User: The target is a DUF7683 domain-containing protein from Bacteroidota: MKRYTIENLLRVDKCILEFAKESEEFIREFRINEISLETLKTIFVSEPNDDELYLSYGINELQAETINKNLNTQIEFDFGKFEYYFQQYGEYKEIEKASL

The starting antibody Fv, numbered sequentially along each chain, is: VH: QVQLQQSGPDVVRPGVSVKISCKGSGYTFTLVYIHWVKQSHAKSLEWIGVIDPLFLDTKYNQKFKGKAAITVDKSSSTAYLELARLTSEDSAIYYCASKFKAATYAYWGQGTSVTVSS VL: DIVLTQSPATLSVTPGDSVSLSCRASQTIGNNLHWYQQKSHESPRLLIKYASKLMSGIPSRFSGSGSGTDFTLSINSVETEDFGMYFCQQEDDLILTFGAGTKLELK

The two are predicted to dock like this:
Amino acid sequence: MKRYTIENLLRVDKCILEFAKESEEFIREFRINEISLETLKTIFVSEPNDDELYLSYGINELQAETINKNLNTQIEFDFGKFEYYFQQYGEYKEIEKASL
Amino acid sequence: QVQLQQSGPDVVRPGVSVKISCKGSGYTFTLVYIHWVKQSHAKSLEWIGVIDPLFLDTKYNQKFKGKAAITVDKSSSTAYLELARLTSEDSAIYYCASKFKAATYAYWGQGTSVTVSS
Amino acid sequence: DIVLTQSPATLSVTPGDSVSLSCRASQTIGNNLHWYQQKSHESPRLLIKYASKLMSGIPSRFSGSGSGTDFTLSINSVETEDFGMYFCQQEDDLILTFGAGTKLELK
């Protein structure tokens, strides 16, 4: 598989995903772009060959507390009802979409 | 609410190509892996391949290399499966399935029937 | 590559019967085995993850057991809405493997 080129990738953004514990359904995402990747690397231990944290990382209560200290608008975590994961996502160029 | 809407059924002659679409809604498109699965007349399910829309990385079942091509259009949150040089053995229902990277649970499209008729 | 072998291919039963469906892996996969149900004209639906964990909203008459290479899906007192196809499925590094399926049908 050829590696994706940087010319098509505008940026990689950061979010926290919320899933219901009982149903395992996706509930919503919280954008956390104001937290630098360098800070997030201090919070999460990377998987092998994932130094840039592109996989999905489970969030425990201690990590959630640390994340909230780095946010202007805090996230109301509820570990009784939900599970949380840190994940990155990409934004790509969109100018080629003129037709529907 | 996560939804996957696939394109409608195709009836085609042998030797042509078809391109099946799978539009996702209710989530950010680059957060999931997108799989394609073939279901033949015998009801068996065969995995065709997967794409990571974040990096445009794909993996294919060896059986489908040269037959199938998986692509995405992020701006329309749509994944595509292209099937080349169709024969009657390609007649099947094709599903897309999206799975969040941490999850076991996959969201499935409704399926797209492809019928190759001589 | 991992092969999943399901048996039997078809089970013909009367509502109220209890049944067991078998899935055998060609090598040990721990508990990394999932069960899907597919009713006529519908997409597959995940019933059980990791051999034995029942998904939310799935009736308690469904249960799963096994580890390593031998796995069983059990349905206690089959109901008419249970007829359809049942597939076992495994994932390894994004590669999905399905069994050939067991058809559960009215006798």
């Amino acid at each position: 598989m050829k590696r994706y080129t940087i010319e098509n990738l505008l940026r990689v953004d950061k979010c926290i995903l919320e899933f219901a514990k009982e149903s395992e359904e996706f509930i919503r995402e919280f954008r956390i772009n104001e937290i630098s990747l360098e800070t997030l690397k201090t919070i999460f231990v990377s998987e092998p060959n994932d130094d840039e944290l592109y996989l999905s990382y489970g969030i425990n209560e201690l990590q959630a507390e640390t994340i909230n200290k780095n946010l202007n608008t805090q996230i109301e975590f509820d570990f009784g009802k939900f599970e949380y994961y840190f994940q990155q996502y990409g934004e790509y160029k969109e100018i080629e979409k003129a037709s529907l | 609410q996560v939804q996957l809407q696939q394109s409608g059924p195709d009836v085609v002659r042998p030797g042509v190509s078809v391109k099946i679409s799978c539009k996702g809604s209710g989530y950010t498109f680059t957060l999931v892996y997108i799989h394609w699965v073939k279901q033949s007349h015998a009801k068996s399910l065969e995995w065709i391949g997967v794409i990571d829309p974040l990096f445009l990385d794909t993996k294919y079942n060896q059986k489908f290399k040269g037959k199938a091509a998986i692509t995405v259009d992020k701006s329309s949150s749509t994944a595509y499966l292209e099937l080349a040089r169709l024969t009657s053995e390609d007649s099947a229902i094709y599903y897309c399935a999206s799975k969040f990277k941490a999850a076991t649970y996959a969201y499935w499209g409704q399926g797209t029937s492809v019928t190759v008729s001589s | 590559d991992i092969v999943l072998t399901q048996s039997p291919a078809t089970l013909s039963v009367t509502p109220g019967d209890s049944v067991s469906l078998s899935c055998r892996a060609s090598q040990t996969i721990g508990n990394n085995l999932h069960w899907y149900q597919q009713k006529s004209h519908e997409s597959p639906r995940l019933l059980i993850k990791y051999a034995s964990k029942l998904m939310s909203g799935i009736p308690s008459r469904f249960s799963g057991s096994g580890s390593g290479t031998d796995f069983t899906l059990s349905i206690n007192s089959v109901e008419t809405e249970d007829f359809g196809m049942y597939f076992c499925q495994q994932e390894d590094d994004l590669i999905l493997t399905f069994g050939a399926g067991t058809k559960l049908e009215l006798k």

Model: All structures and binding effects described here come from computer prediction, not laboratory measurement.

User: What does the first step, VH T30S with VH Y105K, do?

Model: The pair is predicted to improve binding and becomes the running best. VH Thr30 hydrogen-bonds to the backbone of target Gly90 and rests against Tyr92, whereas serine only grazes Tyr89 and Gly90. VH Tyr105 has no stable contact, but lysine forms a salt bridge with target Glu25, which VH Tyr107 now also touches. Charge pairing may explain the gain, though neither substitution is tested alone.

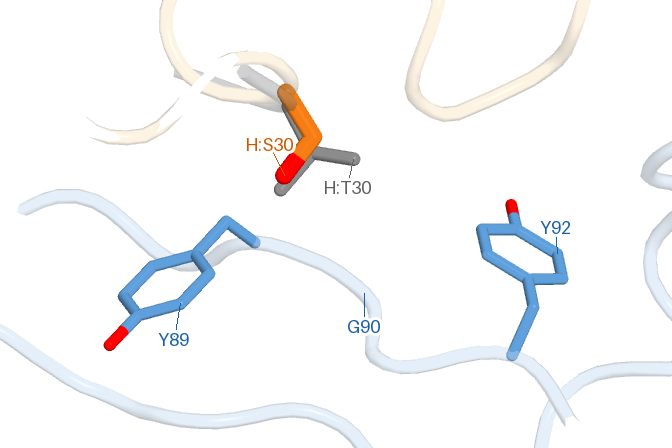
VH T30S beside target Tyr89, Gly90 and Tyr92, with the old side chain gray, the new one orange and target residues blue. Throughout, dashed lines are the polar contacts of just the one model drawn; the discussion ignores those that don't recur across predictions.

User: What about VH F100L?

Model: Predicted affinity decreases sharply. VH Phe100, in CDR-H3, lies against target Leu17, Phe19 and Phe26. With leucine, the antibody cannot be placed reliably, suggesting that this hydrophobic patch needs the broad aromatic ring.

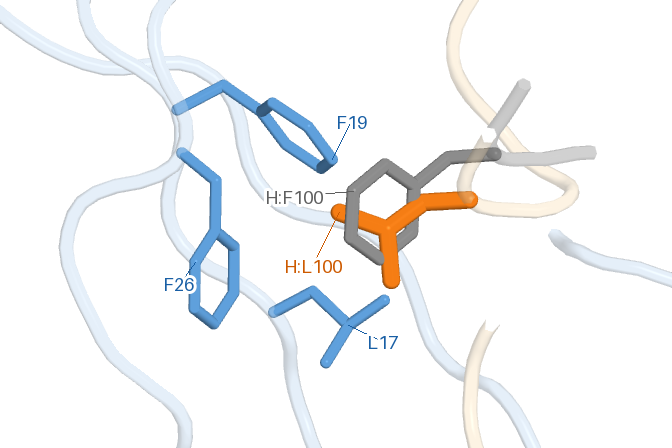
VH F100L with target Leu17, Phe19 and Phe26.

User: And VH L54F, in CDR-H2?

Model: It is favored by the calculation and carried forward. Leucine touches target Tyr89 and hydrogen-bonds through its backbone to Tyr92. Phenylalanine keeps both and reaches target Leu9, Val12, Tyr54, Gln88 and Gly90, probably filling space that leucine leaves open.

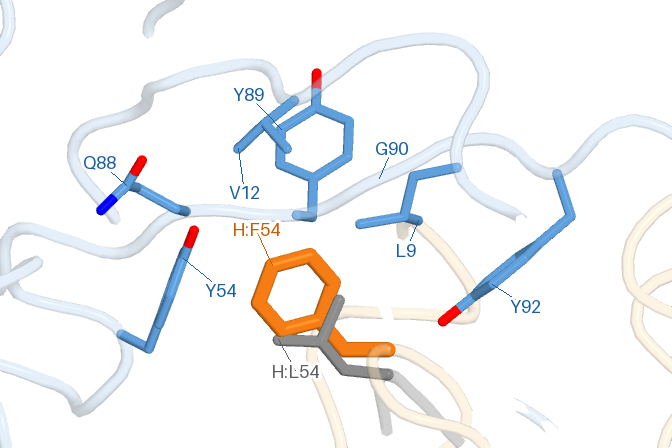
VH L54F among target Leu9, Val12, Tyr54, Gln88, Tyr89, Gly90 and Tyr92.

User: How does VH S30Y with VH L56P compare?

Model: It scores far below the running best. There, VH Ser30 is modelled with a hydrogen bond to the target Gly90 backbone, which tyrosine trades for contact with Tyr89. Proline touches target Tyr4 and Tyr92 as leucine does, but VH Phe54 loses target Leu9 and Val12. Either the bulky tyrosine or the rigid proline could be shifting the loops.

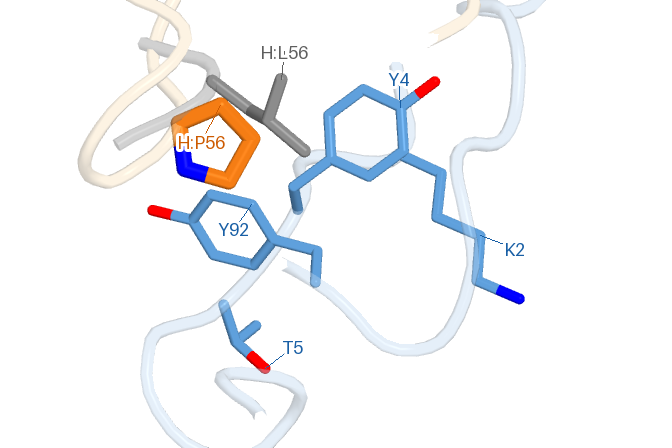
VH L56P near target Lys2, Tyr4, Thr5 and Tyr92.

User: What happens with VH Y107H?

Model: This is expected to hurt. VH Tyr107, in CDR-H3, hydrogen-bonds to target Glu25 and the backbone of Phe26. Histidine only brushes Glu25, apparently too short to make those bonds.

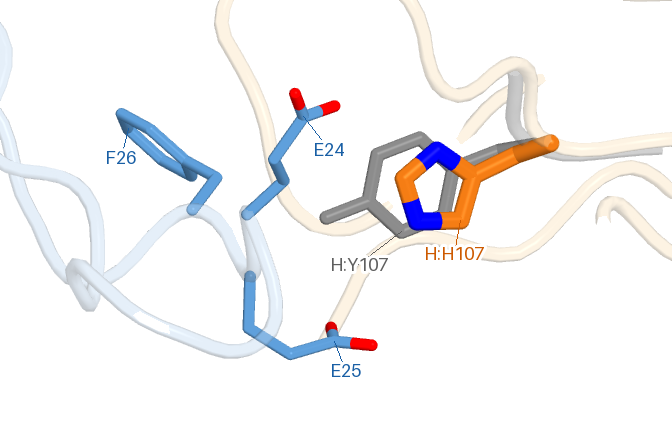
VH Y107H with target Glu24, Glu25 and Phe26.

User: Suppose VH I51L, F54Y and L56D come together.

Model: The combination is disfavored by the calculation. VH position 51 has no lasting target contact either way. Tyrosine at VH 54 keeps the backbone bond but loses target Leu9, Val12 and Gly90. Aspartate at VH 56 retains target Tyr4 but not Tyr92, and VH Leu31 loses target Leu17. Added polarity may suit these hydrophobic surfaces poorly, but no single substitution can be blamed.

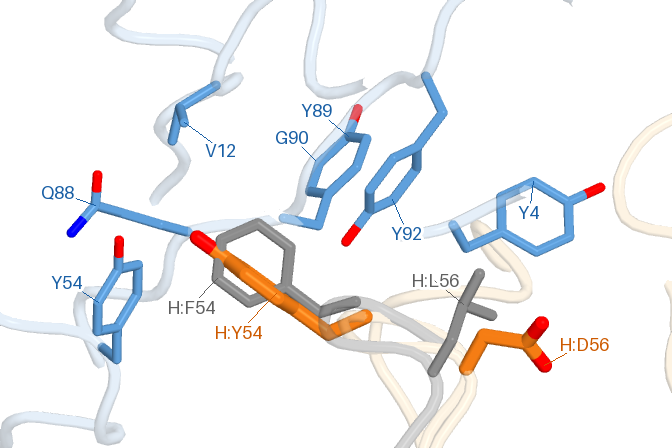
VH F54Y and L56D near target Tyr4, Val12, Tyr54, Tyr89 and Tyr92.

User: And VH I51V, F100V and T104V?

Model: They are predicted to impair binding severely, and no dependable bound arrangement emerges. In the running best, VH Ile51 has no stable target contact, Phe100 covers the hydrophobic patch, and Thr104 bonds through its backbone to target Glu24. Given the F100L result, losing the ring is a plausible cause, though the others may contribute.

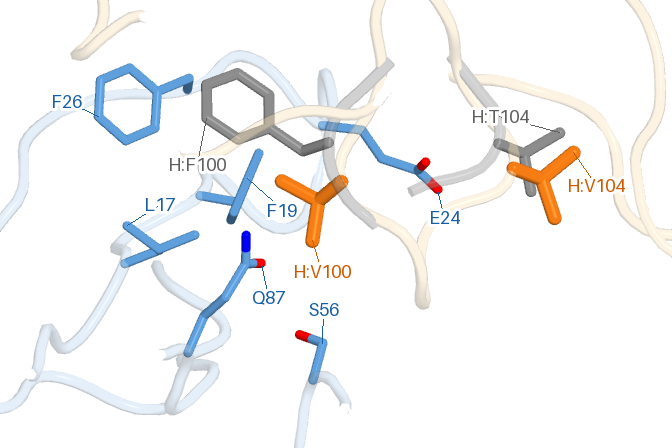
VH F100V and T104V near target Leu17, Phe19, Glu24 and Phe26.

User: What does VH Y107R do?

Model: Predicted affinity decreases greatly. Arginine might seem a natural partner for target Glu25, yet it holds no steady contact, and tyrosine's bonds to Glu25 and Phe26 vanish. Together with histidine, this suggests that tyrosine's shape and hydroxyl placement matter more here than charge.

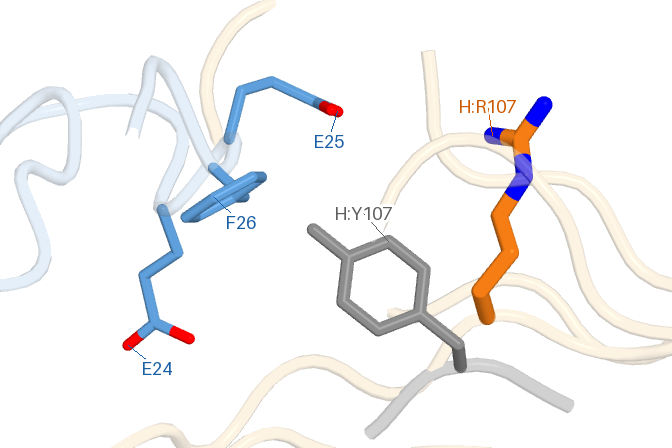
VH Y107R with target Glu24, Glu25 and Phe26.

User: How about VL S56K, in CDR-L2?

Model: Predicted binding is essentially unchanged, so the running best keeps serine. Both residues touch target Glu22 and Ser23, and lysine adds a salt bridge to Glu22. Exposure to water may leave that charge pair with little net benefit.

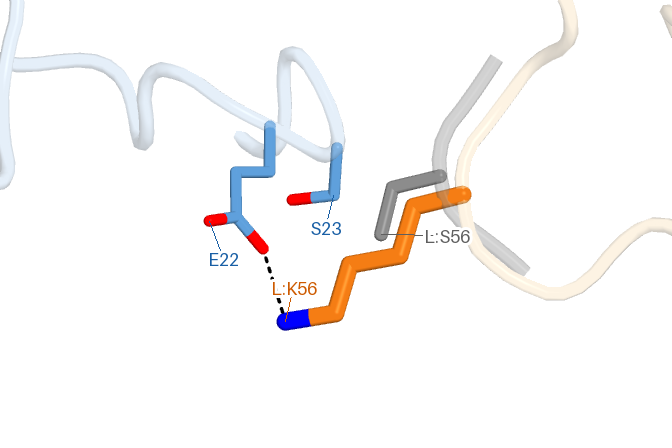
VL S56K beside target Glu22 and Ser23.

User: And VH L31F, in CDR-H1?

Model: The calculation strongly disfavors it. Leucine sits against target Leu17, Gln87 and Tyr89, with a backbone bond to Gln87. Phenylalanine keeps these and adds Cys15 and Glu29, while VH Ser30 gains target Tyr89. However, VH Phe54 loses target Leu9 and Val12, and VL Lys49 no longer nestles against target Glu24. The larger ring may push the antibody out of its fit.

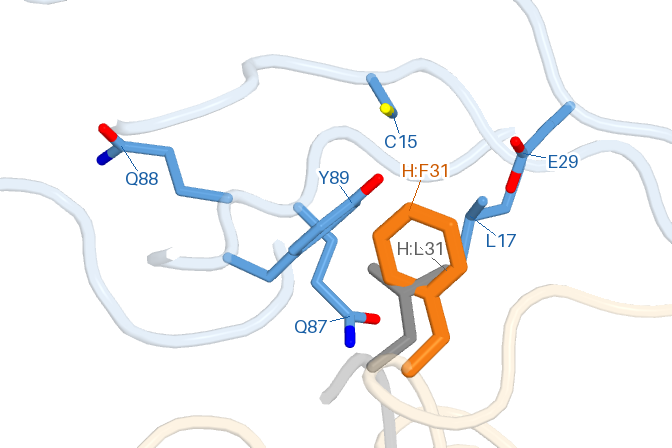
VH L31F among target Cys15, Leu17, Glu29, Gln87 and Tyr89.

User: What about VH S30Q, VH F55L and VL S56A?

Model: This set scores above the running best and replaces it. VH Gln30 keeps serine's bond to target Gly90 and also lies against Tyr89. VH Leu55 preserves phenylalanine's contact with target Tyr54, though the backbone bond to Tyr92 is absent here. VL Ala56 still touches target Glu22 and Ser23. VH Phe54 loses target Leu9 and Val12, so those contacts appear dispensable. Glutamine's reach may help, but the credit cannot be divided.

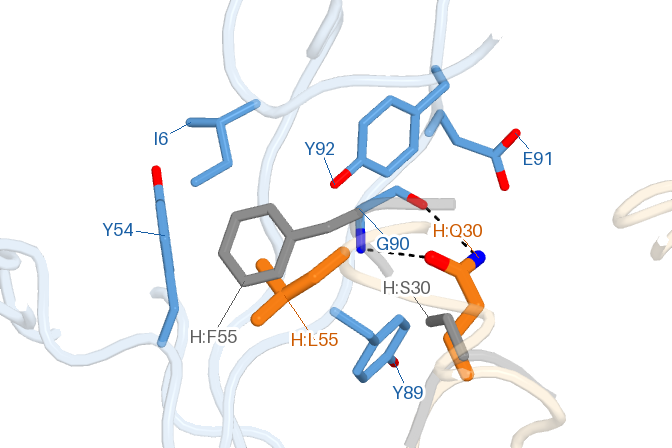
VH F55L and S30Q near target Tyr54, Tyr89, Gly90 and Tyr92.

User: What if VH Q30T restores the starting residue?

Model: That is predicted to impair binding. Threonine only skims target Tyr89 and Gly90, giving up glutamine's packing and hydrogen bond. The longer side chain seems better able to make both at once.

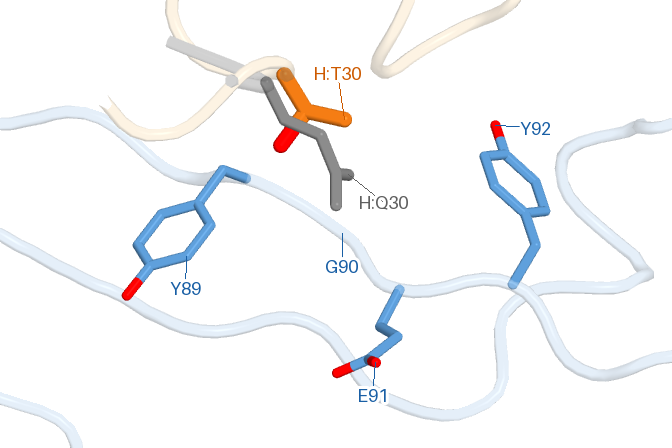
VH Q30T beside target Tyr89, Gly90, Glu91 and Tyr92.

User: How does VH A103M fare?

Model: Predicted affinity increases, making this the running best. Alanine, in CDR-H3, hardly reaches target Glu24. Methionine extends across Phe19, Glu24 and Tyr85, its flexible nonpolar chain likely covering aromatic surface that alanine leaves bare.

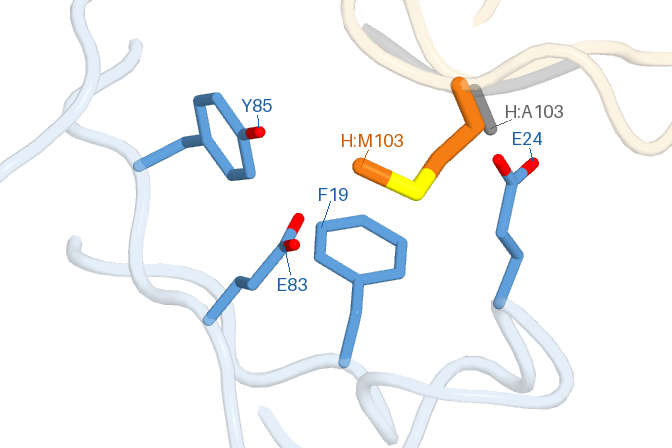
VH A103M among target Phe19, Glu24, Glu83 and Tyr85.

User: And VH P53V?

Model: The calculation finds little difference, and proline stays. It only grazes target Tyr92, and valine makes no persistent contact, so there seems to be little to gain or lose.

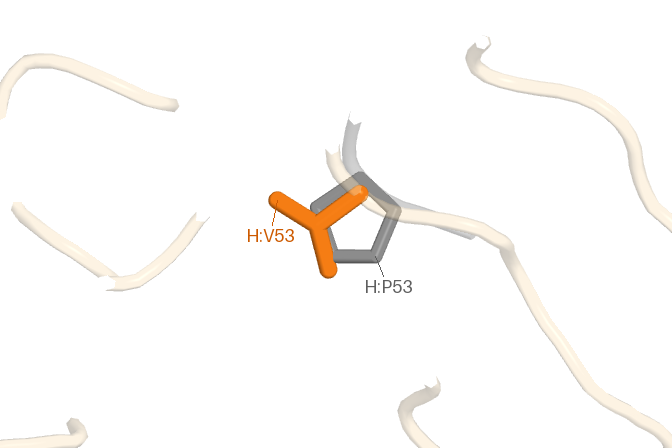
VH P53V, with no target residue close enough to be drawn.

User: What does VH F100M do?

Model: It is expected to hurt, though less than leucine does. Methionine keeps target Phe19 and Phe26 but loses Leu17. It may be flexible enough to stand in partly for the ring without covering the whole patch.

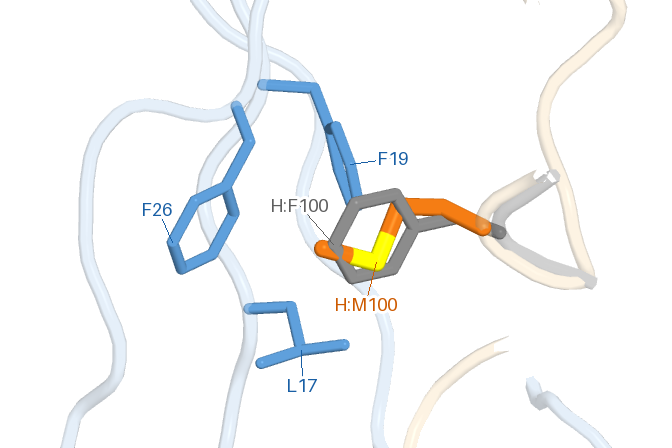
VH F100M with target Leu17, Phe19 and Phe26.

User: Which design is best overall, and what does this target want?

Model: The design reached with VH A103M scores far above the start, with a confidently predicted interface. It carries VH T30Q, L54F, F55L, A103M and Y105K, plus VL S56A: VH: QVQLQQSGPDVVRPGVSVKISCKGSGYTFQLVYIHWVKQSHAKSLEWIGVIDPFLLDTKYNQKFKGKAAITVDKSSSTAYLELARLTSEDSAIYYCASKFKAMTKAYWGQGTSVTVSS VL: DIVLTQSPATLSVTPGDSVSLSCRASQTIGNNLHWYQQKSHESPRLLIKYASKLMAGIPSRFSGSGSGTDFTLSINSVETEDFGMYFCQQEDDLILTFGAGTKLELK

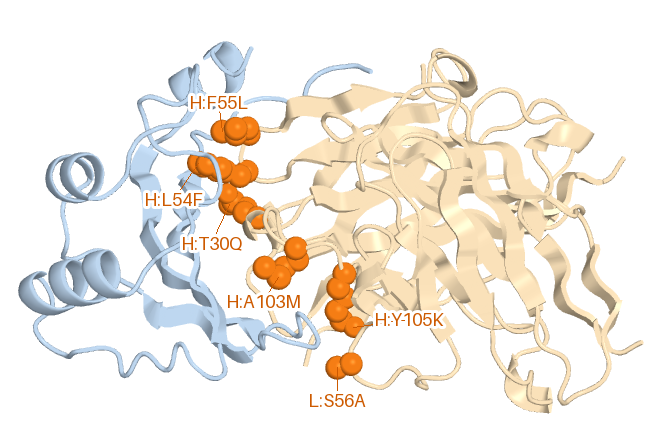
The whole final complex, with the target pale blue, the binder pale orange and side chains that differ from the start as orange spheres.

The predictions favor a hydrophobic center, with VH Phe100 on target Leu17, Phe19 and Phe26, and VH Met103 reaching target Phe19 and Tyr85. Along target residues 87 to 92, they favor leucine at VH 31, phenylalanine at VH 54 and a long hydrogen-bonding glutamine at VH 30. At the acidic loop, they favor VH Tyr107 bonding to target Glu25 and Phe26. VH Lys105 and VL Lys49 pair with target Glu25 and Glu24, though their separate value is untested.

The predictions argue against aliphatic residues at VH 100, histidine or arginine at VH 107, a bulky ring at VH 31 and threonine in place of VH Gln30. Less certainly, since they appear only in combinations, tyrosine at VH 30 or 54 and proline or aspartate at VH 56 are also disfavored.